Client: Which surface of the target does this nanobody cover?
Target, large ribosomal subunit protein bL12 from Candidatus Tremblaya phenacola: MQTKDELLKQIESMSVTELNELIEALAKRFNISSSLTNLKANVNTKGQKANDNLDSKEFKVVLTDVGNNKIAVIKIIREVSGLGLKESKDIVENVPKLIKKNLNKMQAEEVKAKIETVGAKANVE
Starting nanobody: QVQLQESGGGLVQAGGSLRLSCAGSGRFSSLNEAAWFRQAPGKEREFVSSIKSDGGSTVYRDSVKGRFTIARDNAANAVYLQMNSLKPEDTAVYYCAAGNNWLSYDYWGQGTQVTVSS

A model of the two together, with the target as the first chain:
């Protein structure tokens, strides 16, 4: 297949202005299509929409108070962290404890909101 | 493949109400999580509310609790956000999202503008 080489050659012959217009057009199309592969949707939509690698991922969530529903809190920690049951129990038994780091702001807020819905308390830091 | 389309946005005075709808295609009803996010101009996108596929496991950010209600109708392949007692701070583009991993929603709508005037 020579399609990639042909595209690269065309790109190399473009002026800075033409290249910039192409980049803008691709960014628009990429935002809309969410497609990087013929499977189409799942990876591309997430990658495009979240733009997580470009967003600030400096937030972390710390569990500060387990509240009255320890089992529900353990379930949330397992979903967020991917940790096993034992590790999740250890977290809820040793508060305050880090649950997750390297989150963008909206992810951190969602984690906090889910924790607080079941009666626990968490801080976004 | 799932596609999401929001509707119901618009201009409303403070204290008013709007109901947003998110129509899903395909196997939307089998996705474990659906959520609403919003983004005001010049701000980062923020979580508003989520609901699991069982229709009863709901979560709200503190600033909308008691004013907004999320609902899910799996037979209609849809999620709704009833927004009451709207404030100018609620002005934003509202996005519907869905997926099986709520930390990484796989599907997003295009957004609908909500503007609350004082």
């Amino acid at each position: 297949m020579q399609t990639k080489d042909e595209l690269l050659k065309q790109i190399e012959s473009m002026s800075v202005t033409e290249l910039n217009e192409l980049i803008e057009a691709l960014a628009k199309r990429f935002n809309i299509s969410s497609s990087l592969t013929n499977l189409k949707a799942n990876v591309n939509t997430k990658g495009q929409k979240a733009n997580d690698n470009l967003d600030s991922k400096e937030f972390k969530v710390v569990l500060t108070d387990v509240g009255n529903n320890k089992i529900a809190v353990i379930k949330i920690i397992r979903e967020v962290s991917g940790l096993g049951l034992k590790e999740s129990k250890d977290i809820v038994e040793n508060v305050p404890k880090l649950i997750k780091k390297n989150l963008n702001k909206m992810q951190a807020e969602e984690v906090k909101a889910k924790i607080e819905t079941v009666g626990a308390k968490a801080n976004v830091e | 493949q799932v596609q999401l389309q929001e509707s119901g946005g618009g201009l409303v005075q403070a204290g008013g109400s709007l109901r947003l709808s998110c129509a899903g295609s395909g196997r939307f009803s089998s996705l474990n999580e659906a959520a609403w996010f919003r983004q005001a101009p010049g701000k980062e996108r923020e979580f508003v509310s989520s609901i699991k596929s069982d229709g009863g496991s709901t979560v709200y950010r503190d600033s909308v609790k008691g004013r907004f209600t999320i609902a899910r109708d799996n037979a209609a392949n849809a999620v709704y956000l009833q927004m009451n007692s709207l404030k100018p701070e609620d002005t934003a583009v509202y996005y519907c999202a869905a997926g099986n991993n709520w930390l990484s929603y796989d599907y997003w709508g295009q957004g609908t503008q909500v503007t609350v005037s004082s």

Consultant: A mostly helical patch, edged by strand. Every structure and effect on binding here is inferred by computation, not observed. Numbering runs sequentially along each chain, without an antibody scheme, and residues are the nanobody's unless I assign them to the target.

Client: The first round makes E33→D, K52→Y, Y105→M and D106→S. What do they replace?

Consultant: E33 forms a salt bridge with target K114 but sits near the like charge of target E110. K52 pairs with target E79, Y105 hydrogen-bonds and packs against target E110, and D106 has no stable partner. The set is predicted to weaken binding sharply. No reliable pose emerges, perhaps because several polar contacts are disturbed together.

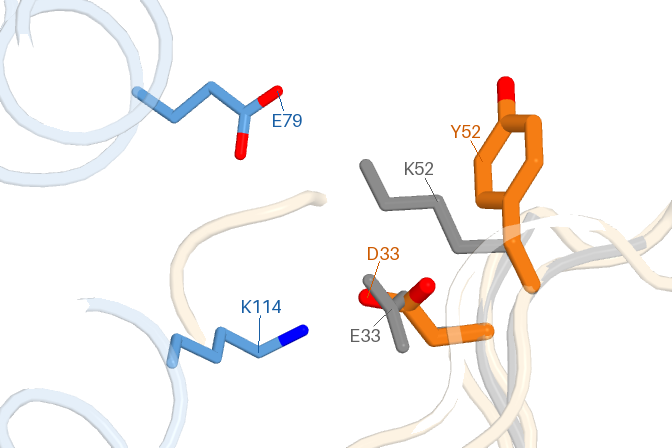
E33→D and K52→Y near target E79 and K114, with old side chains gray, new ones orange and target residues blue. Each close-up shows one of several predicted models, with close polar atoms joined by dashes; the description keeps to bonds found in a majority of the models.

Client: What about L103→D and D106→W in CDR3?

Consultant: L103 makes a backbone hydrogen bond to target Q107, while D106 is free. Predicted binding is much weaker, and the nanobody's placement is uncertain. Putting a carboxylate near the acidic target E110 may be costly, though the tryptophan could also contribute.

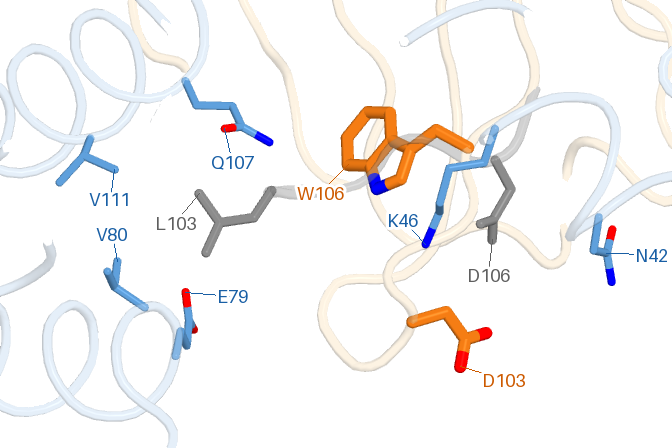
L103→D and D106→W with target residues including V80, Q107 and V111.

Client: And E33→Y with N100→L?

Consultant: E33 lies near target E110 and K114; N100 has no lasting contact. This pair is predicted to strengthen binding and becomes the running best. Neither new side chain holds the target, but the pose shifts: F47 packs against target E109, and S50 and W102 hydrogen-bond to target E110. Removing a repelling charge may let that glutamate settle in, although the two changes are not tested apart.

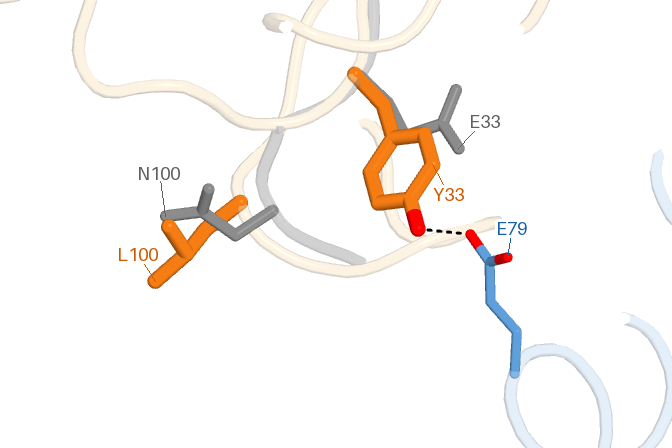
E33→Y and N100→L near target E79.

Client: From there, how do Y33→F and L103→F fare?

Consultant: Y33 has no steady partner, while L103 now nestles against target K100, Q107, E110 and V111, keeping its backbone bond. The changes are predicted to weaken binding. F103 trades target K100 for V80, and in the shifted pose W102 loses target V80 and V111. The larger ring may crowd its neighbor off that hydrophobic spot.

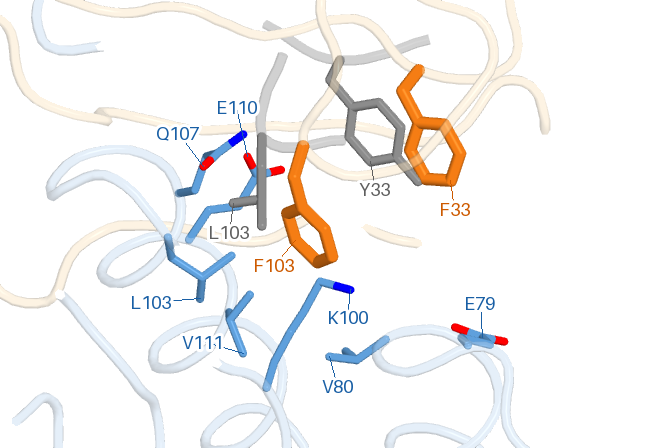
L103→F and Y33→F with target residues including V80, K100 and V111.

Client: Suppose we take Y33→R, S50→P, L103→I and Y107→D.

Consultant: Y33 is free, S50 bonds to target E110, L103 fills its site around target Q107, and Y107 grazes target L39. A large weakening of binding is predicted, with no dependable arrangement. Proline lacks serine's hydroxyl and may distort the strand, but that is only one possible cause.

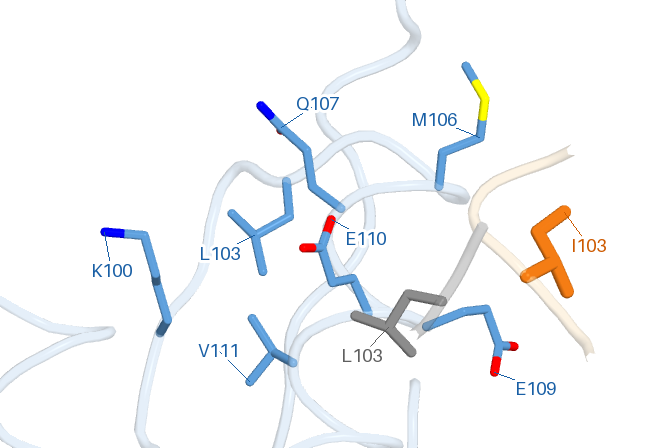
L103→I with target residues including K100, Q107, E110 and V111.

Client: What of Y33→Q, L103→I, Y105→I and Y107→G?

Consultant: Y33, L103 and Y107 start as just described, and Y105 rests against target E110, hydrogen-bonding to it. These changes are predicted to weaken binding severely, and the docking is unresolved. Isoleucine cannot supply that side-chain bond, and its branching near the backbone may suit the loop poorly.

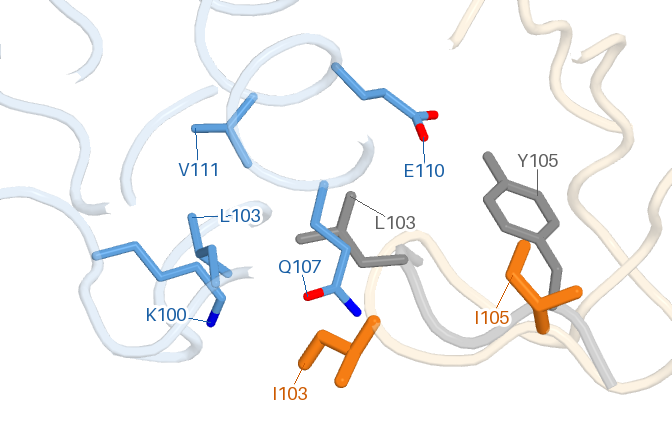
L103→I and Y105→I with target residues including Q107, E110 and V111.

Client: How about N101→E and S104→N?

Consultant: Neither original residue touches the target consistently. Together the changes are predicted to strengthen binding, so both join the running best. The pose moves, E101 stays free and N104 just brushes target Q107. So little contact does not explain the gain.

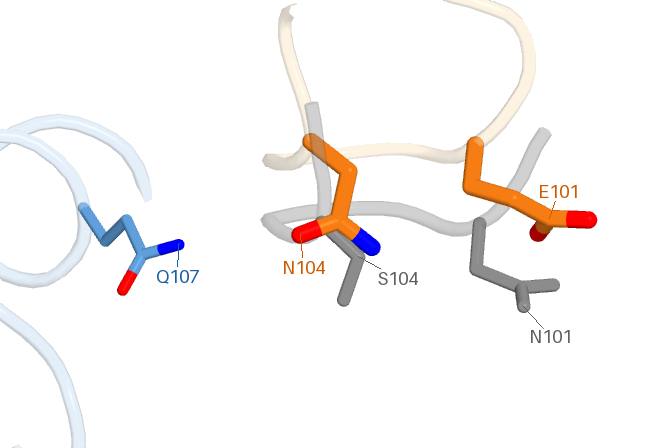
S104→N and N101→E near target Q107.

Client: Next come V59→A, N104→T, Y105→H and D106→E.

Consultant: V59 lies against target A113, K114 and T117, and Y105 holds target E110. N104 skims target Q107, as D106 does target A41 and N42. Binding is predicted to weaken greatly. A59 reaches only target A113, while T104 and E106 lose touch. H105 keeps the bond to target E110 without the packing, and S50 and W102 lose their bonds to it as the pose shifts. New packing by F47 on target A113 and W102 on target E79 apparently cannot compensate.

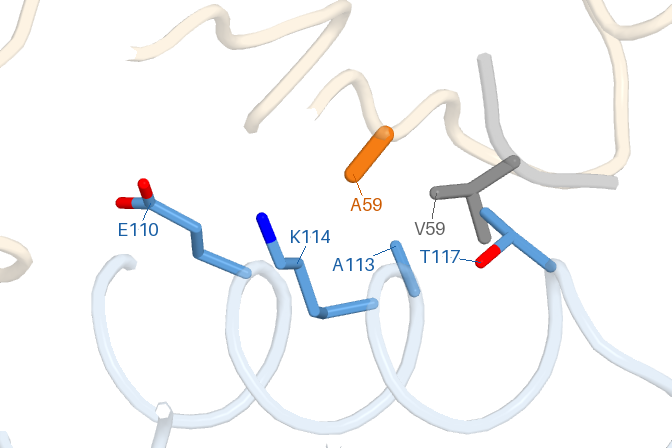
V59→A with target E110, A113, K114 and T117.

Client: What happens with L103→M and N104→D?

Consultant: L103 contacts target K100, Q107, E110 and V111, and N104 lightly meets target Q107. The pair is predicted to weaken binding substantially. In an altered pose, M103 keeps those partners except target E110, and D104 still grazes target Q107. The lost packing may matter, as may the added negative charge near an acidic helix.

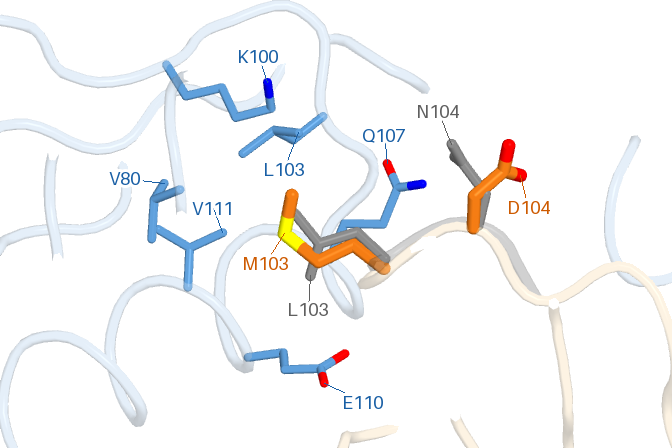
L103→M and N104→D with target residues including Q107, E110 and V111.

Client: And N104→D paired with Y105→F?

Consultant: N104 is at the fringe by target Q107, and Y105 bonds and packs with target E110. The prediction is far weaker binding, without a trustworthy pose. Phenylalanine lacks the hydroxyl that probably makes the bond, but D104 also appears in the previous round, so either could be responsible.

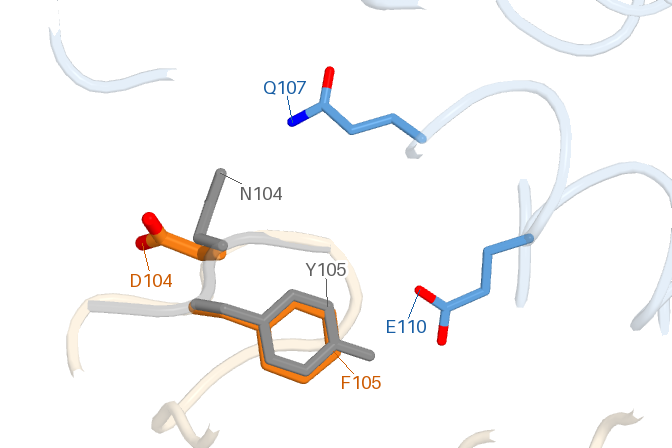
Y105→F and N104→D with target Q107 and E110.

Client: Consider Y33→G, K52→S, L103→T and N104→G.

Consultant: Y33 and K52 have no stable contacts at this stage; L103 is well packed around target Q107, which N104 only brushes. This combination is predicted to weaken binding heavily, and no clear binding mode appears. Threonine offers less hydrophobic surface, and the glycines may loosen the loops.

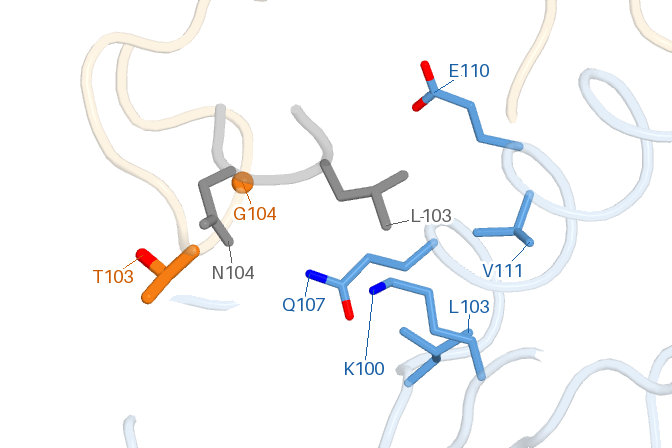
L103→T and N104→G with target residues including K100, Q107 and V111.

Client: Where do T58→N, W102→V, L103→Y and Y105→R lead?

Consultant: T58 skims target T117. W102 covers target V80, E110, V111 and K114 and bonds to that glutamate, which L103 and Y105 also contact. Predicted binding falls steeply, leaving the complex ill-defined. Valine can match neither tryptophan's breadth nor its ring NH, though its neighbors are replaced too.

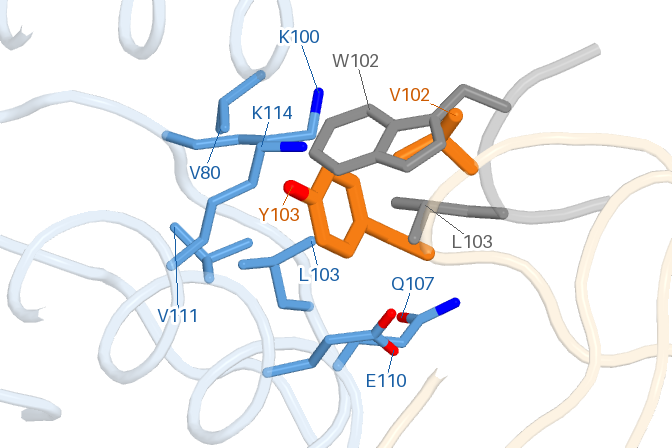
L103→Y and W102→V with target residues including V80, E110, V111 and K114.

Client: And S57→T, W102→A, N104→Y and Y105→W?

Consultant: S57 hydrogen-bonds to target K114, N104 grazes target Q107, and W102 and Y105 both grip target E110. The changes are predicted to weaken binding by a wide margin, with no settled placement. Alanine probably leaves a gap that large rings elsewhere in the loop cannot fill.

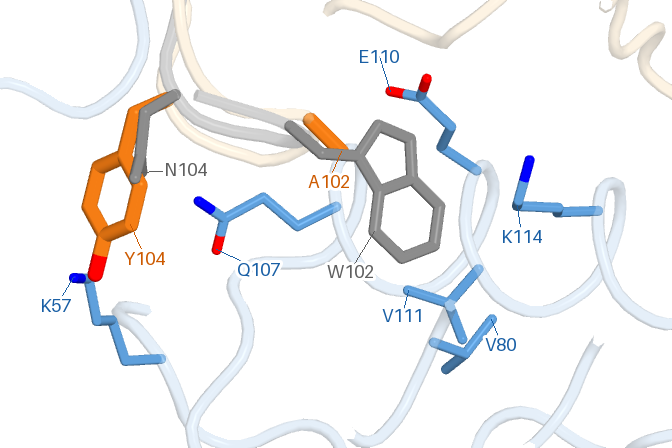
W102→A and N104→Y with target residues including V80, Q107, E110 and K114.

Client: What do E101→N and L103→V do?

Consultant: E101 has no regular partner, whereas L103 spans target K100, Q107, E110 and V111. Much weaker binding is predicted, and the pose is in doubt. Earlier designs dock with N101, so suspicion falls mainly on valine, which may be too short for the site.

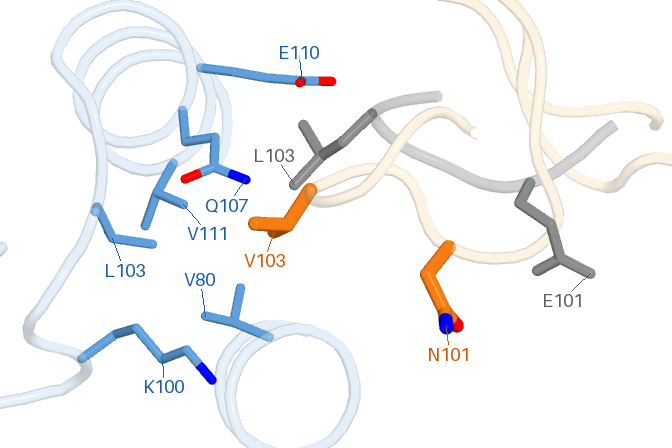
L103→V and E101→N with target residues including K100, Q107 and V111.

Client: Now S30→E, K52→R, S57→A and G99→A?

Consultant: Only S57 has a steady contact, its bond to target K114. The set is predicted to strengthen binding and is carried into the running best. The pose shifts, A57 merely brushes target K114, and the others remain unengaged. The serine's bond seems dispensable here, but the contacts leave the gain unexplained.

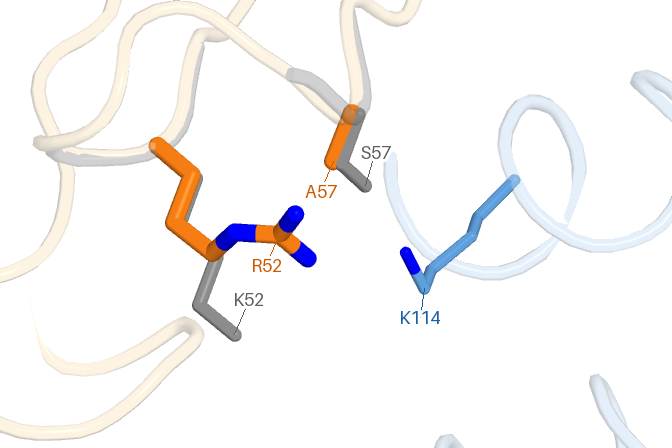
S57→A and K52→R near target K114.

Client: What about S29→G and S53→L?

Consultant: Neither serine engages the target steadily. Predicted binding is essentially unchanged, and the running best stays as it is. Despite a shift in pose, neither replacement finds a partner, which probably accounts for the indifference.

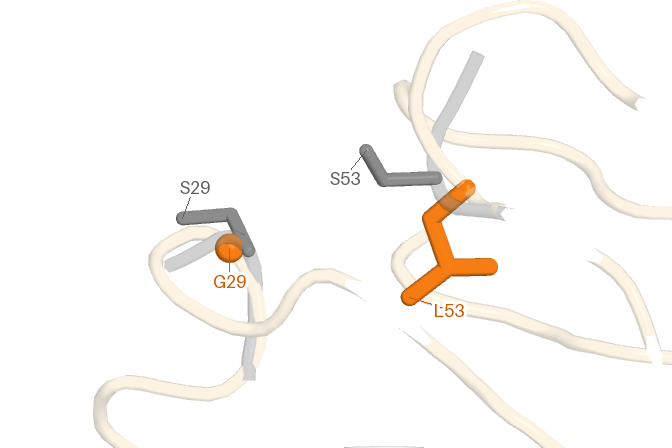
S29→G and S53→L, with no target residue near enough to draw.

Client: Which design comes out best overall?

Consultant: The one combining S30→E, E33→Y, K52→R, S57→A, G99→A, N100→L, N101→E and S104→N. It is predicted to bind far more strongly than the start, with moderate confidence in the interface.
Final nanobody: QVQLQESGGGLVQAGGSLRLSCAGSGRFSELNYAAWFRQAPGKEREFVSSIRSDGGATVYRDSVKGRFTIARDNAANAVYLQMNSLKPEDTAVYYCAAALEWLNYDYWGQGTQVTVSS

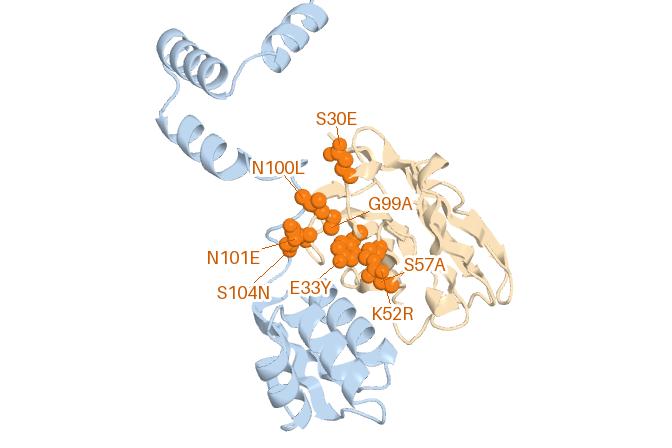
The final complex, with the target pale blue, the nanobody pale orange and side chains that differ from the start as orange spheres.

Client: So what does this target want from a binder?

Consultant: The predictions favor surrounding target E110 with neutral hydrogen-bond donors: S50, W102 and Y105. They favor a broad aromatic at 102, over target V80, V111 and K114, and leucine at 103, between target K100, Q107 and V111. Beside these, V59 gives hydrophobic cover to target A113 and K114. In the framework, F37, R45 and W108 pack around target M106, and F47 lies along target E109 and E110. Opposite charges pair R61 with target E109 and E44 with target K105.

They disfavor replacing W102, L103 or Y105, or adding acidic side chains at 103 or 104, though such changes always come in groups, so individual blame is uncertain. The predicted gains all leave that CDR3 core intact and alter residues around it.